Client: How does a nanobody grip a surface where greasy side chains lie between a strand's backbone and a helix, with charged residues around them?

Consultant: That is the problem posed by this OmpA family protein from Bacillaceae. A binder must cover the nonpolar patch while accommodating its polar neighbors. Every structure and every gain, loss or tie we discuss is computed rather than measured.

Client: The target sequence is: MLTTDDEEIKIQLPDEILFDHDKSDLKPDAQDTLNELIQSLETLKEDTVIQINGHTDSTGDDQYNMTLSENRAKAIEAYLRQSEKVNHMQISIHGFGETRPIAPNNTEEGKAKNRRVEIVINPK

The starting nanobody, numbered sequentially rather than by an antibody scheme, is: EVQLVESGGGLVQTGDSLRLSCAASGSDEIPDSMAWFRQAPGKQRELVARVWKSGMTMYADFAKVRFTISRDTAKQTVYLQMSSLRPEDTAVYYCAVSLGGRTYWGQGTQVTVSS

Structure prediction before any mutation:
């Protein structure tokens, strides 16, 4: 449950629970997670602003990773908009590829942390 | 009935780190989510961070840089790693567990950050 009106909230979703390797189509198993997210978003005001930011690790081509991360963010946006209330909120998406790491890309643990979607509610 | 045991609180200085732990017992079901809340004197209880069994996490604005929530599903335990602590982080920190449509609360652990 989200409890902070107009405060910025950051949600992190590991890519592995949402997508197969190199895919931007949502896994069937992702529905449970995204439905939990929708339930949380539906408690918010209708003027809520949502950013969906896709990220990858540093493996592979940087231009490919930019496109993959953007397509992944788009897939999540499309799913969230199935909720009538969320569909009326302001949603934007951005693909950052590998340019915004939160952990070192030289370990598998760090790469796993970087492969994520971040959803920022009421960004400042 | 679900029981929650919090630990790791204490008195520290500005800039220090603390790791809070909360173990859930009394049910074999995996909680839908586990969270930390805090309540400073004279203020309302506020969310710090939440983690779902899926691995999805949520952070309040004041926590998103300095705090990390995690869970160990095998131990049914949630952690809050707090770094770069400030006097304004002084509060009672409460563990919360959502299971079966219900929310269970711990008794709280005091965190006090001195100048």
């Amino acid at each position: 449950m989200l409890t902070t009106d107009d405060e910025e909230i950051k949600i992190q979703l590991p890519d592995e629970i949402l997508f197969d390797h190199d895919k931007s189509d949502l896994k069937p198993d992702a529905q449970d997670t995204l439905n939990e997210l929708i339930q949380s978003l539906e408690t918010l005001k209708e003027d809520t602003v949502i950013q969906i930011n896709g990220h990858t690790d540093s493996t592979g081509d940087d231009q490919y990773n930019m496109t993959l991360s953007e397509n992944r963010a788009k897939a999540i946006e499309a799913y969230l908009r199935q909720s009538e209330k969320v569909n009326h909120m302001q949603i934007s998406i951005h693909g950052f590829g590998e340019t915004r790491p939160i952990a070192p890309n030289n370990t598998e643990e760090g790469k796993a942390k970087n492969r994520r979607v971040e959803i920022v509610i009421n960004p400042k | 009935e679900v029981q929650l045991v919090e630990s790791g609180g204490g008195l520290v200085q500005t800039g220090d780190s603390l790791r809070l732990s909360c173990a859930a017992s009394g049910s074999d079901e995996i909680p839908d989510s586990m969270a930390w809340f805090r309540q400073a004197p004279g203020k309302q209880r506020e969310l710090v961070a939440r983690v779902w069994k899926s691995g999805m996490t949520m952070y309040a604005d004041f926590a998103k840089v300095r705090f990390t929530i995690s869970r160990d599903t095998a131990k049914q335990t949630v952690y809050l790693q707090m770094s770069s602590l400030r006097p304004e982080d002084t509060a009672v920190y409460y563990c919360a567990v959502s299971l079966g449509g219900r929310t269970y609360w711990g008794q709280g652990t005091q965190v006090t950050v001195s100048s």

How do they meet?

Consultant: Mainly through the binder's CDR2. Its Thr57 and Tyr59, plus framework Asp61, form backbone hydrogen bonds with target Gln12, Lys10 and Glu8, respectively. Binder Met56 and Met58 cover the nonpolar patch, while Trp52 and Ser54 rest against target helix residues Glu36 and Thr33.

Client: True or false: Gly100Glu, Gly101Ser and Arg102Ser together weaken predicted binding.

Consultant: False, it is predicted to strengthen, and this becomes the working design. These CDR3 positions make no lasting target contact before or after. Replacing glycines may restrict the loop's flexibility, but no single replacement can take the credit.

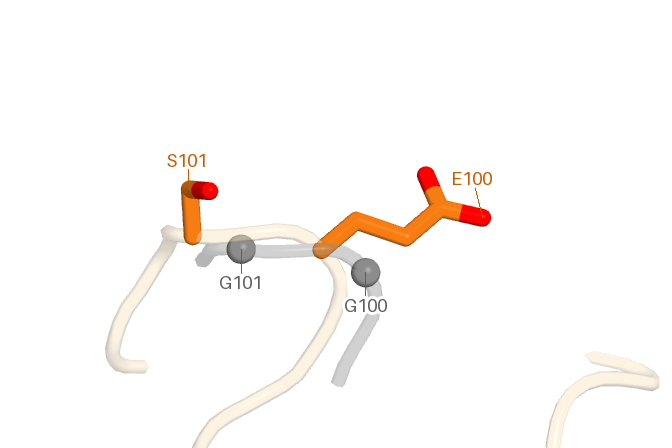
Gly100Glu and Gly101Ser, with no target residue near enough to draw; close-ups show old side chains in gray, new ones in orange and target residues in blue. Throughout, dashed lines are the polar contacts of just the one model drawn; the text follows the consensus of the predictions, so the two can differ.

Client: Tell me whether Asp28Ser improves predicted affinity.

Consultant: No, predicted affinity is steady, so Asp28 stays. Neither side chain engages the target from this CDR1 position.

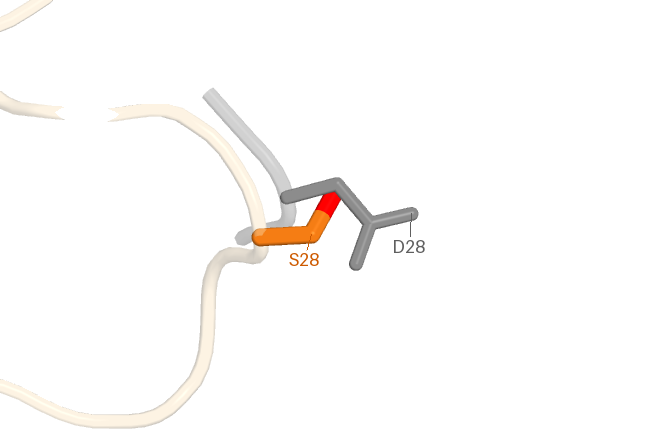
Asp28Ser, with no target residue close enough to show.

Client: Could Glu100Gly boost modelled binding?

Consultant: No, it likely stays level, and we keep Glu100. Neither residue holds a target contact, and the tie suggests the earlier gain owes more to the replacements at 101 and 102.

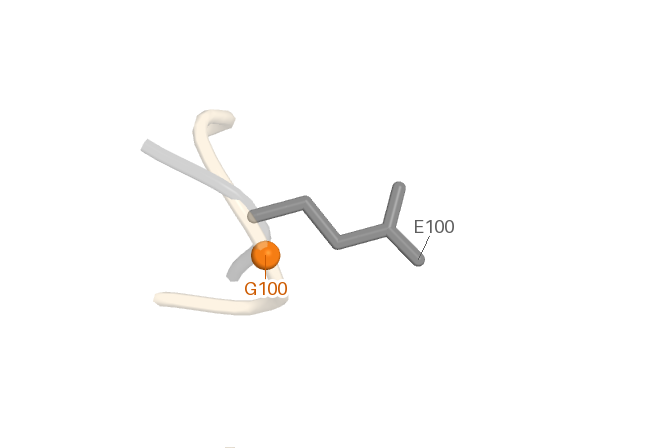
Glu100Gly, with no target residue in drawing range.

Client: Is Met58Phe harmful or helpful?

Consultant: Very harmful, the prediction says, so Met58 stays. This CDR2 methionine nestles against target Leu2, Ile9 and Ile11, whereas the variant has no reliable docking arrangement. Both side chains are nonpolar, but a flexible chain can presumably fit where a rigid ring cannot.

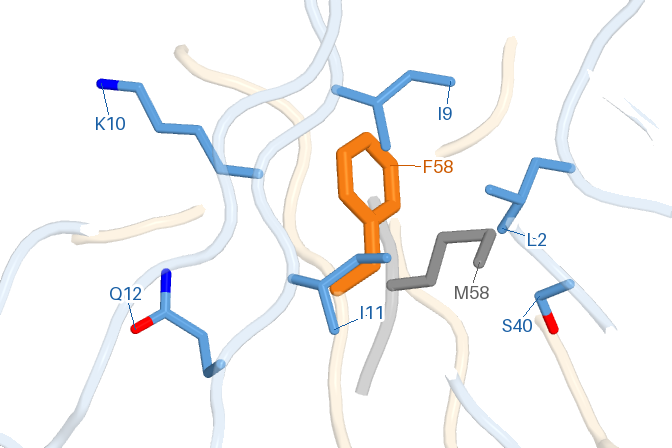
Met58Phe with target Leu2, Ile9, Lys10, Ile11, Gln12 and Ser40.

Client: Is it true that Ser98Trp would leave predicted binding unaffected?

Consultant: No, it is expected to rise, and Trp98 joins the working design. Neither residue at this CDR3 position has a stable target contact, so the interface doesn't explain the gain.

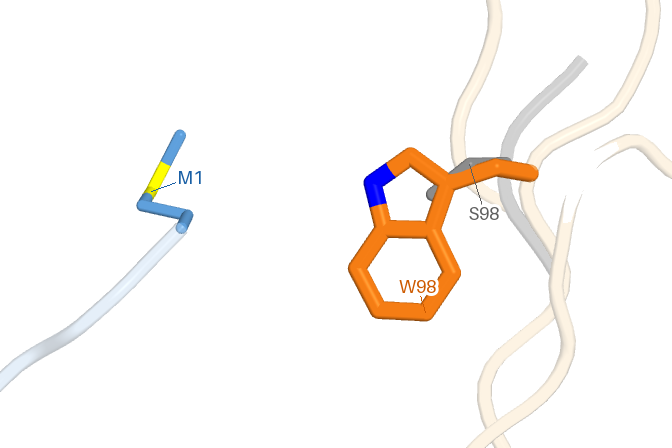
Ser98Trp with target Met1.

Client: True or false: Arg50Asp makes a weaker binder in the model.

Consultant: True, it is predicted to be much weaker, and we keep Arg50. This CDR2 arginine only grazes target Met1, yet the aspartate variant cannot be placed confidently. The charge reversal may suit this acidic target poorly, or arginine may support the binder's own structure.

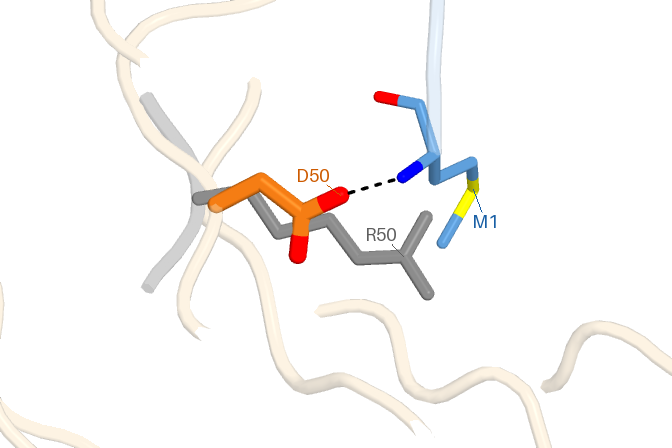
Arg50Asp with target Met1.

Client: With Trp98 present, does Glu100Gly improve predicted affinity?

Consultant: No, it holds steady in the prediction, and Glu100 remains. Both residues still lack a persistent target contact.

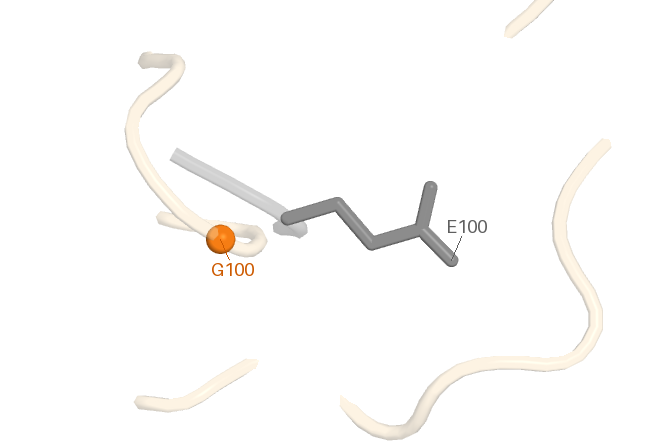
Glu100Gly in the Trp98 background, with no target residue near enough to draw.

Client: Could Asp28Ser boost modelled binding in this background?

Consultant: No, it likely stays level, so we leave it out. Position 28 again has no firm contact either way, and its charge seems unimportant.

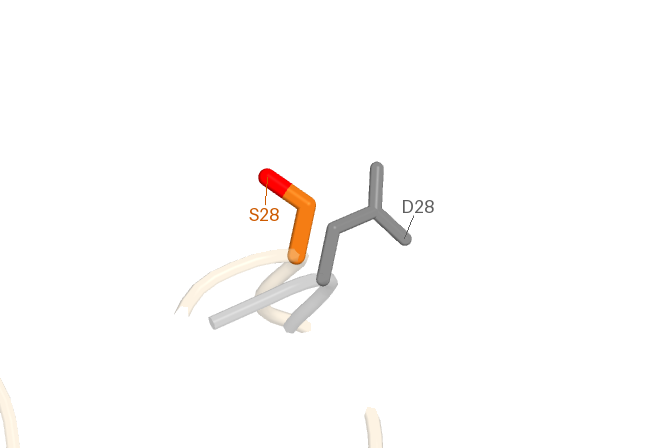
Asp28Ser in the Trp98 background, with no target residue in range.

Client: Is Glu29Phe harmful or helpful?

Consultant: Neither, by the prediction, so Glu29 stays. This CDR1 position engages the target with neither acid nor ring. Elsewhere, a close approach between two acids, binder Glu46 and target Glu7, disappears without evident benefit.

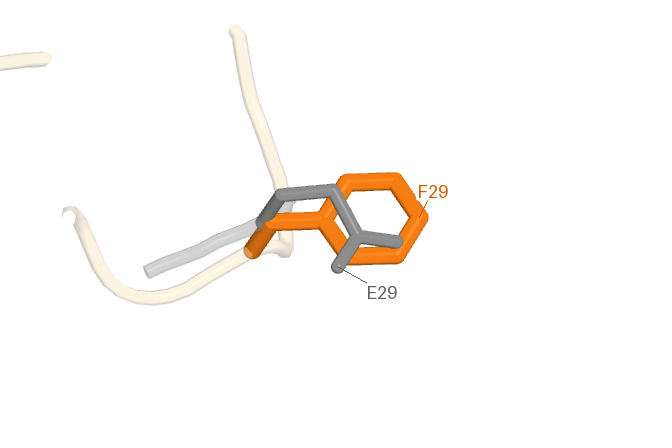
Glu29Phe, with no target residue close enough to show.

Client: Would Ser54Met, Met56Leu and Thr57His together leave predicted binding unaffected?

Consultant: No, it is expected to drop sharply, and none is kept. In the working design, Ser54 meets target Thr33, Met56 lies against Ile11, Leu13, Thr33 and Leu37, and Thr57 pairs with Gln12's backbone. The variant has no dependable pose. Extra bulk or branching may spoil CDR2's fit, but we cannot single out a replacement.

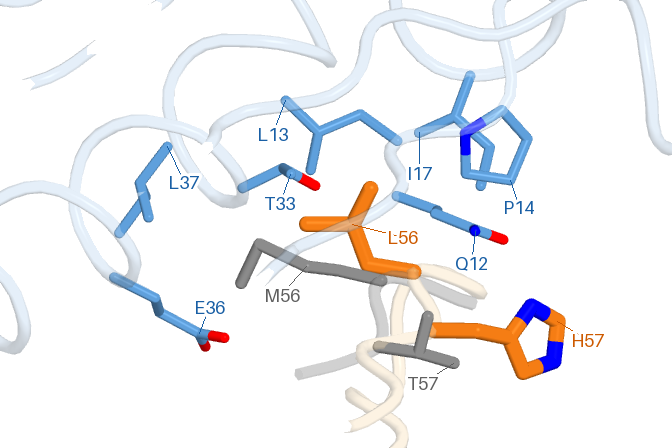
Met56Leu and Thr57His with target Gln12, Leu13, Pro14, Ile17, Thr33, Glu36 and Leu37.

Client: True or false: Met56Ser alone weakens modelled binding.

Consultant: True, modelled binding falls steeply, so Met56 stays. Methionine spans the target's strand, at Ile11 and Leu13, and its helix, at Thr33 and Leu37. With serine, no trustworthy complex emerges, probably because a short polar side chain leaves that greasy hollow unfilled.

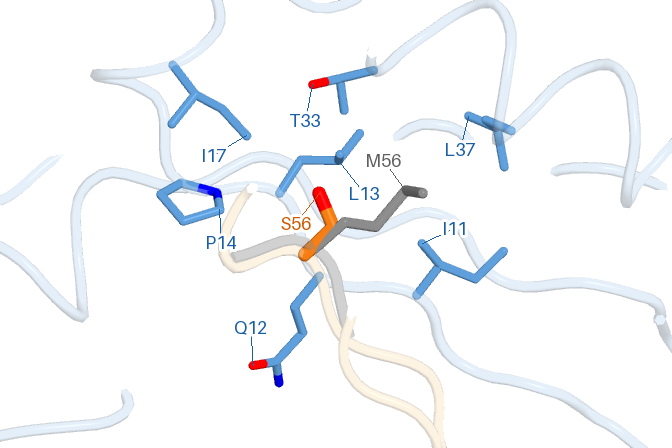
Met56Ser, laid onto the earlier design's pose, with target Ile11, Gln12, Leu13, Pro14, Ile17, Thr33 and Leu37.

Client: Tell me whether Gly55Leu, Met58Tyr and Tyr59Phe together improve predicted affinity.

Consultant: No, predicted affinity drops greatly, and all are discarded. Beforehand, Gly55 skims target Gln12 and Pro14, Met58 covers Leu2, Ile9 and Ile11, and Tyr59 bonds to Lys10's backbone. Afterward, the docking is uncertain. A ring at 58 is suspect, given Met58Phe, though leucine could also strain the turn at 55.

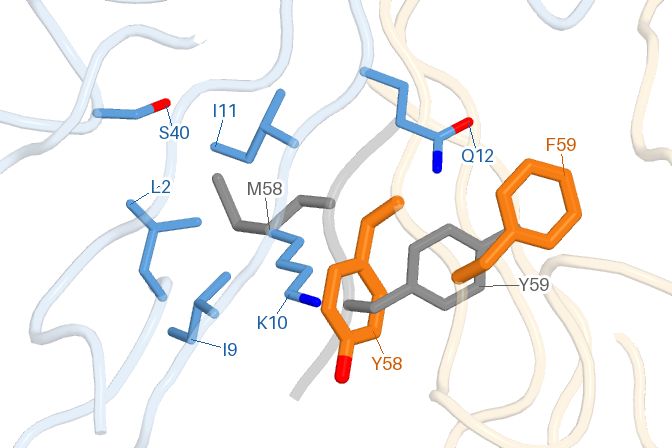
Met58Tyr and Tyr59Phe with target Leu2, Ile9, Lys10, Ile11, Gln12 and Ser40.

Client: Could Asp32Lys boost modelled binding?

Consultant: Yes, it likely does, and Lys32 enters the working design. The CDR1 aspartate has no regular contact, while lysine just reaches target Glu36. Binder Ser54 also gains a hydrogen bond to target Thr33. Swapping a negative charge for a positive one near a glutamate plausibly helps seat the binder on the helix.

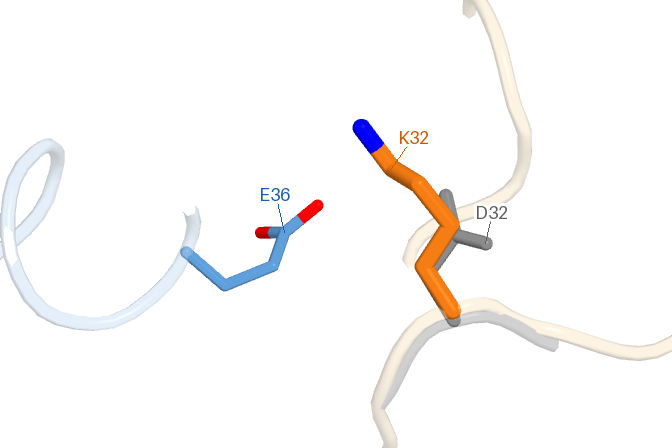
Asp32Lys with target Glu36.

Client: Is Tyr59Trp harmful or helpful?

Consultant: Helpful, according to the prediction, and we carry it forward. Its backbone hydrogen bond with target Lys10 persists. Elsewhere, binder Phe37 now rests against target Met1, although binder Lys64 approaches the similarly charged target Lys10. The larger ring may subtly shift how the binder sits.

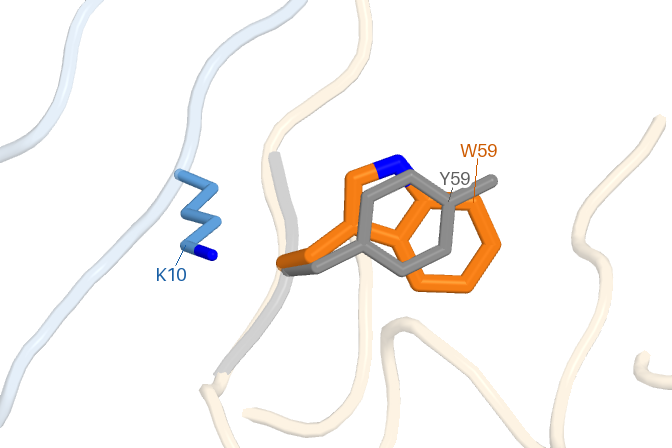
Tyr59Trp with target Lys10.

Client: Is it true that Trp59Tyr, Trp98Glu and Glu100Gly together would leave predicted binding unaffected?

Consultant: No, it is expected to drop, so the working design stands. Position 59 keeps its backbone bond, 98 loses a faint touch on target Met1, and 100 remains unengaged. Binder Lys32 and Phe37 lose their packing against target Glu36 and Met1, respectively, and the two lysines separate. Since Glu100Gly alone is neutral in earlier backgrounds, losing one or both tryptophans is the likelier cause.

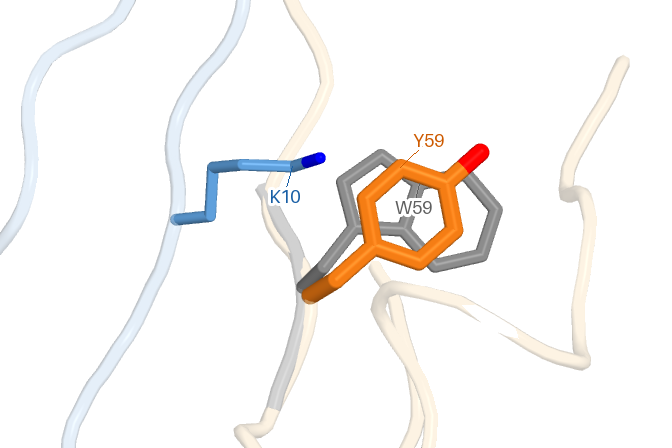
Trp59Tyr with target Lys10.

Client: True or false: with Lys32 and Trp59 present, Met58Phe weakens predicted binding.

Consultant: True, it is predicted to become far weaker, and Met58 stays. Its packing against target Leu2, Ile9 and Ile11 again gives way to an unreliable pose, suggesting that gains elsewhere cannot offset a poor fit here.

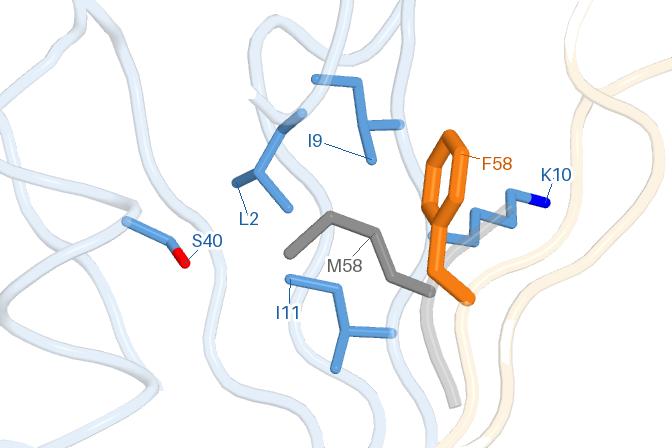
Met58Phe in the Lys32 and Trp59 background, with target Leu2, Ile9, Lys10, Ile11 and Ser40.

Client: Which design comes out best?

Consultant: The one carrying Asp32Lys, Tyr59Trp, Ser98Trp, Gly100Glu, Gly101Ser and Arg102Ser. It is predicted to bind far better than the start, with a confidently modelled interface. Its sequence is: EVQLVESGGGLVQTGDSLRLSCAASGSDEIPKSMAWFRQAPGKQRELVARVWKSGMTMWADFAKVRFTISRDTAKQTVYLQMSSLRPEDTAVYYCAVWLESSTYWGQGTQVTVSS

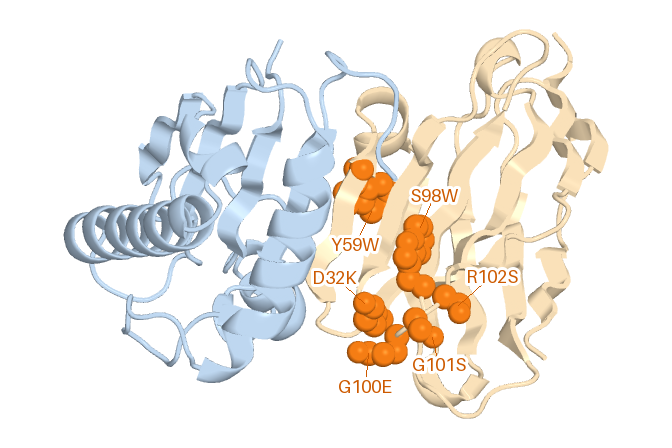
The final complex, with the target pale blue, the binder pale orange and side chains that differ from the start as orange spheres.

Client: What does this target want from a binder?

Consultant: The predictions favor flexible nonpolar side chains on its greasy patch: binder Met56 between strand and helix, and Met58 over target Leu2, Ile9 and Ile11. Beside them, binder positions 57, 59 and 61 pair with the target's backbone, with tryptophan preferred over tyrosine at 59.

At the helix, the favored design has Ser54 hydrogen bonding to target Thr33, Trp52 against Glu36, and Lys32 now forming a salt bridge with that glutamate. Binder Phe37 and Trp105 cover target Met1, and Asp61 forms a salt bridge with target Lys124. Trp98 and the CDR3 serines are worth keeping, though contacts don't explain their value, while positions 28, 29 and 100 tolerate the replacements tried.

The predictions argue against serine at 56, an aromatic ring at 58, aspartate in place of Arg50, and reshaping several CDR2 positions at once.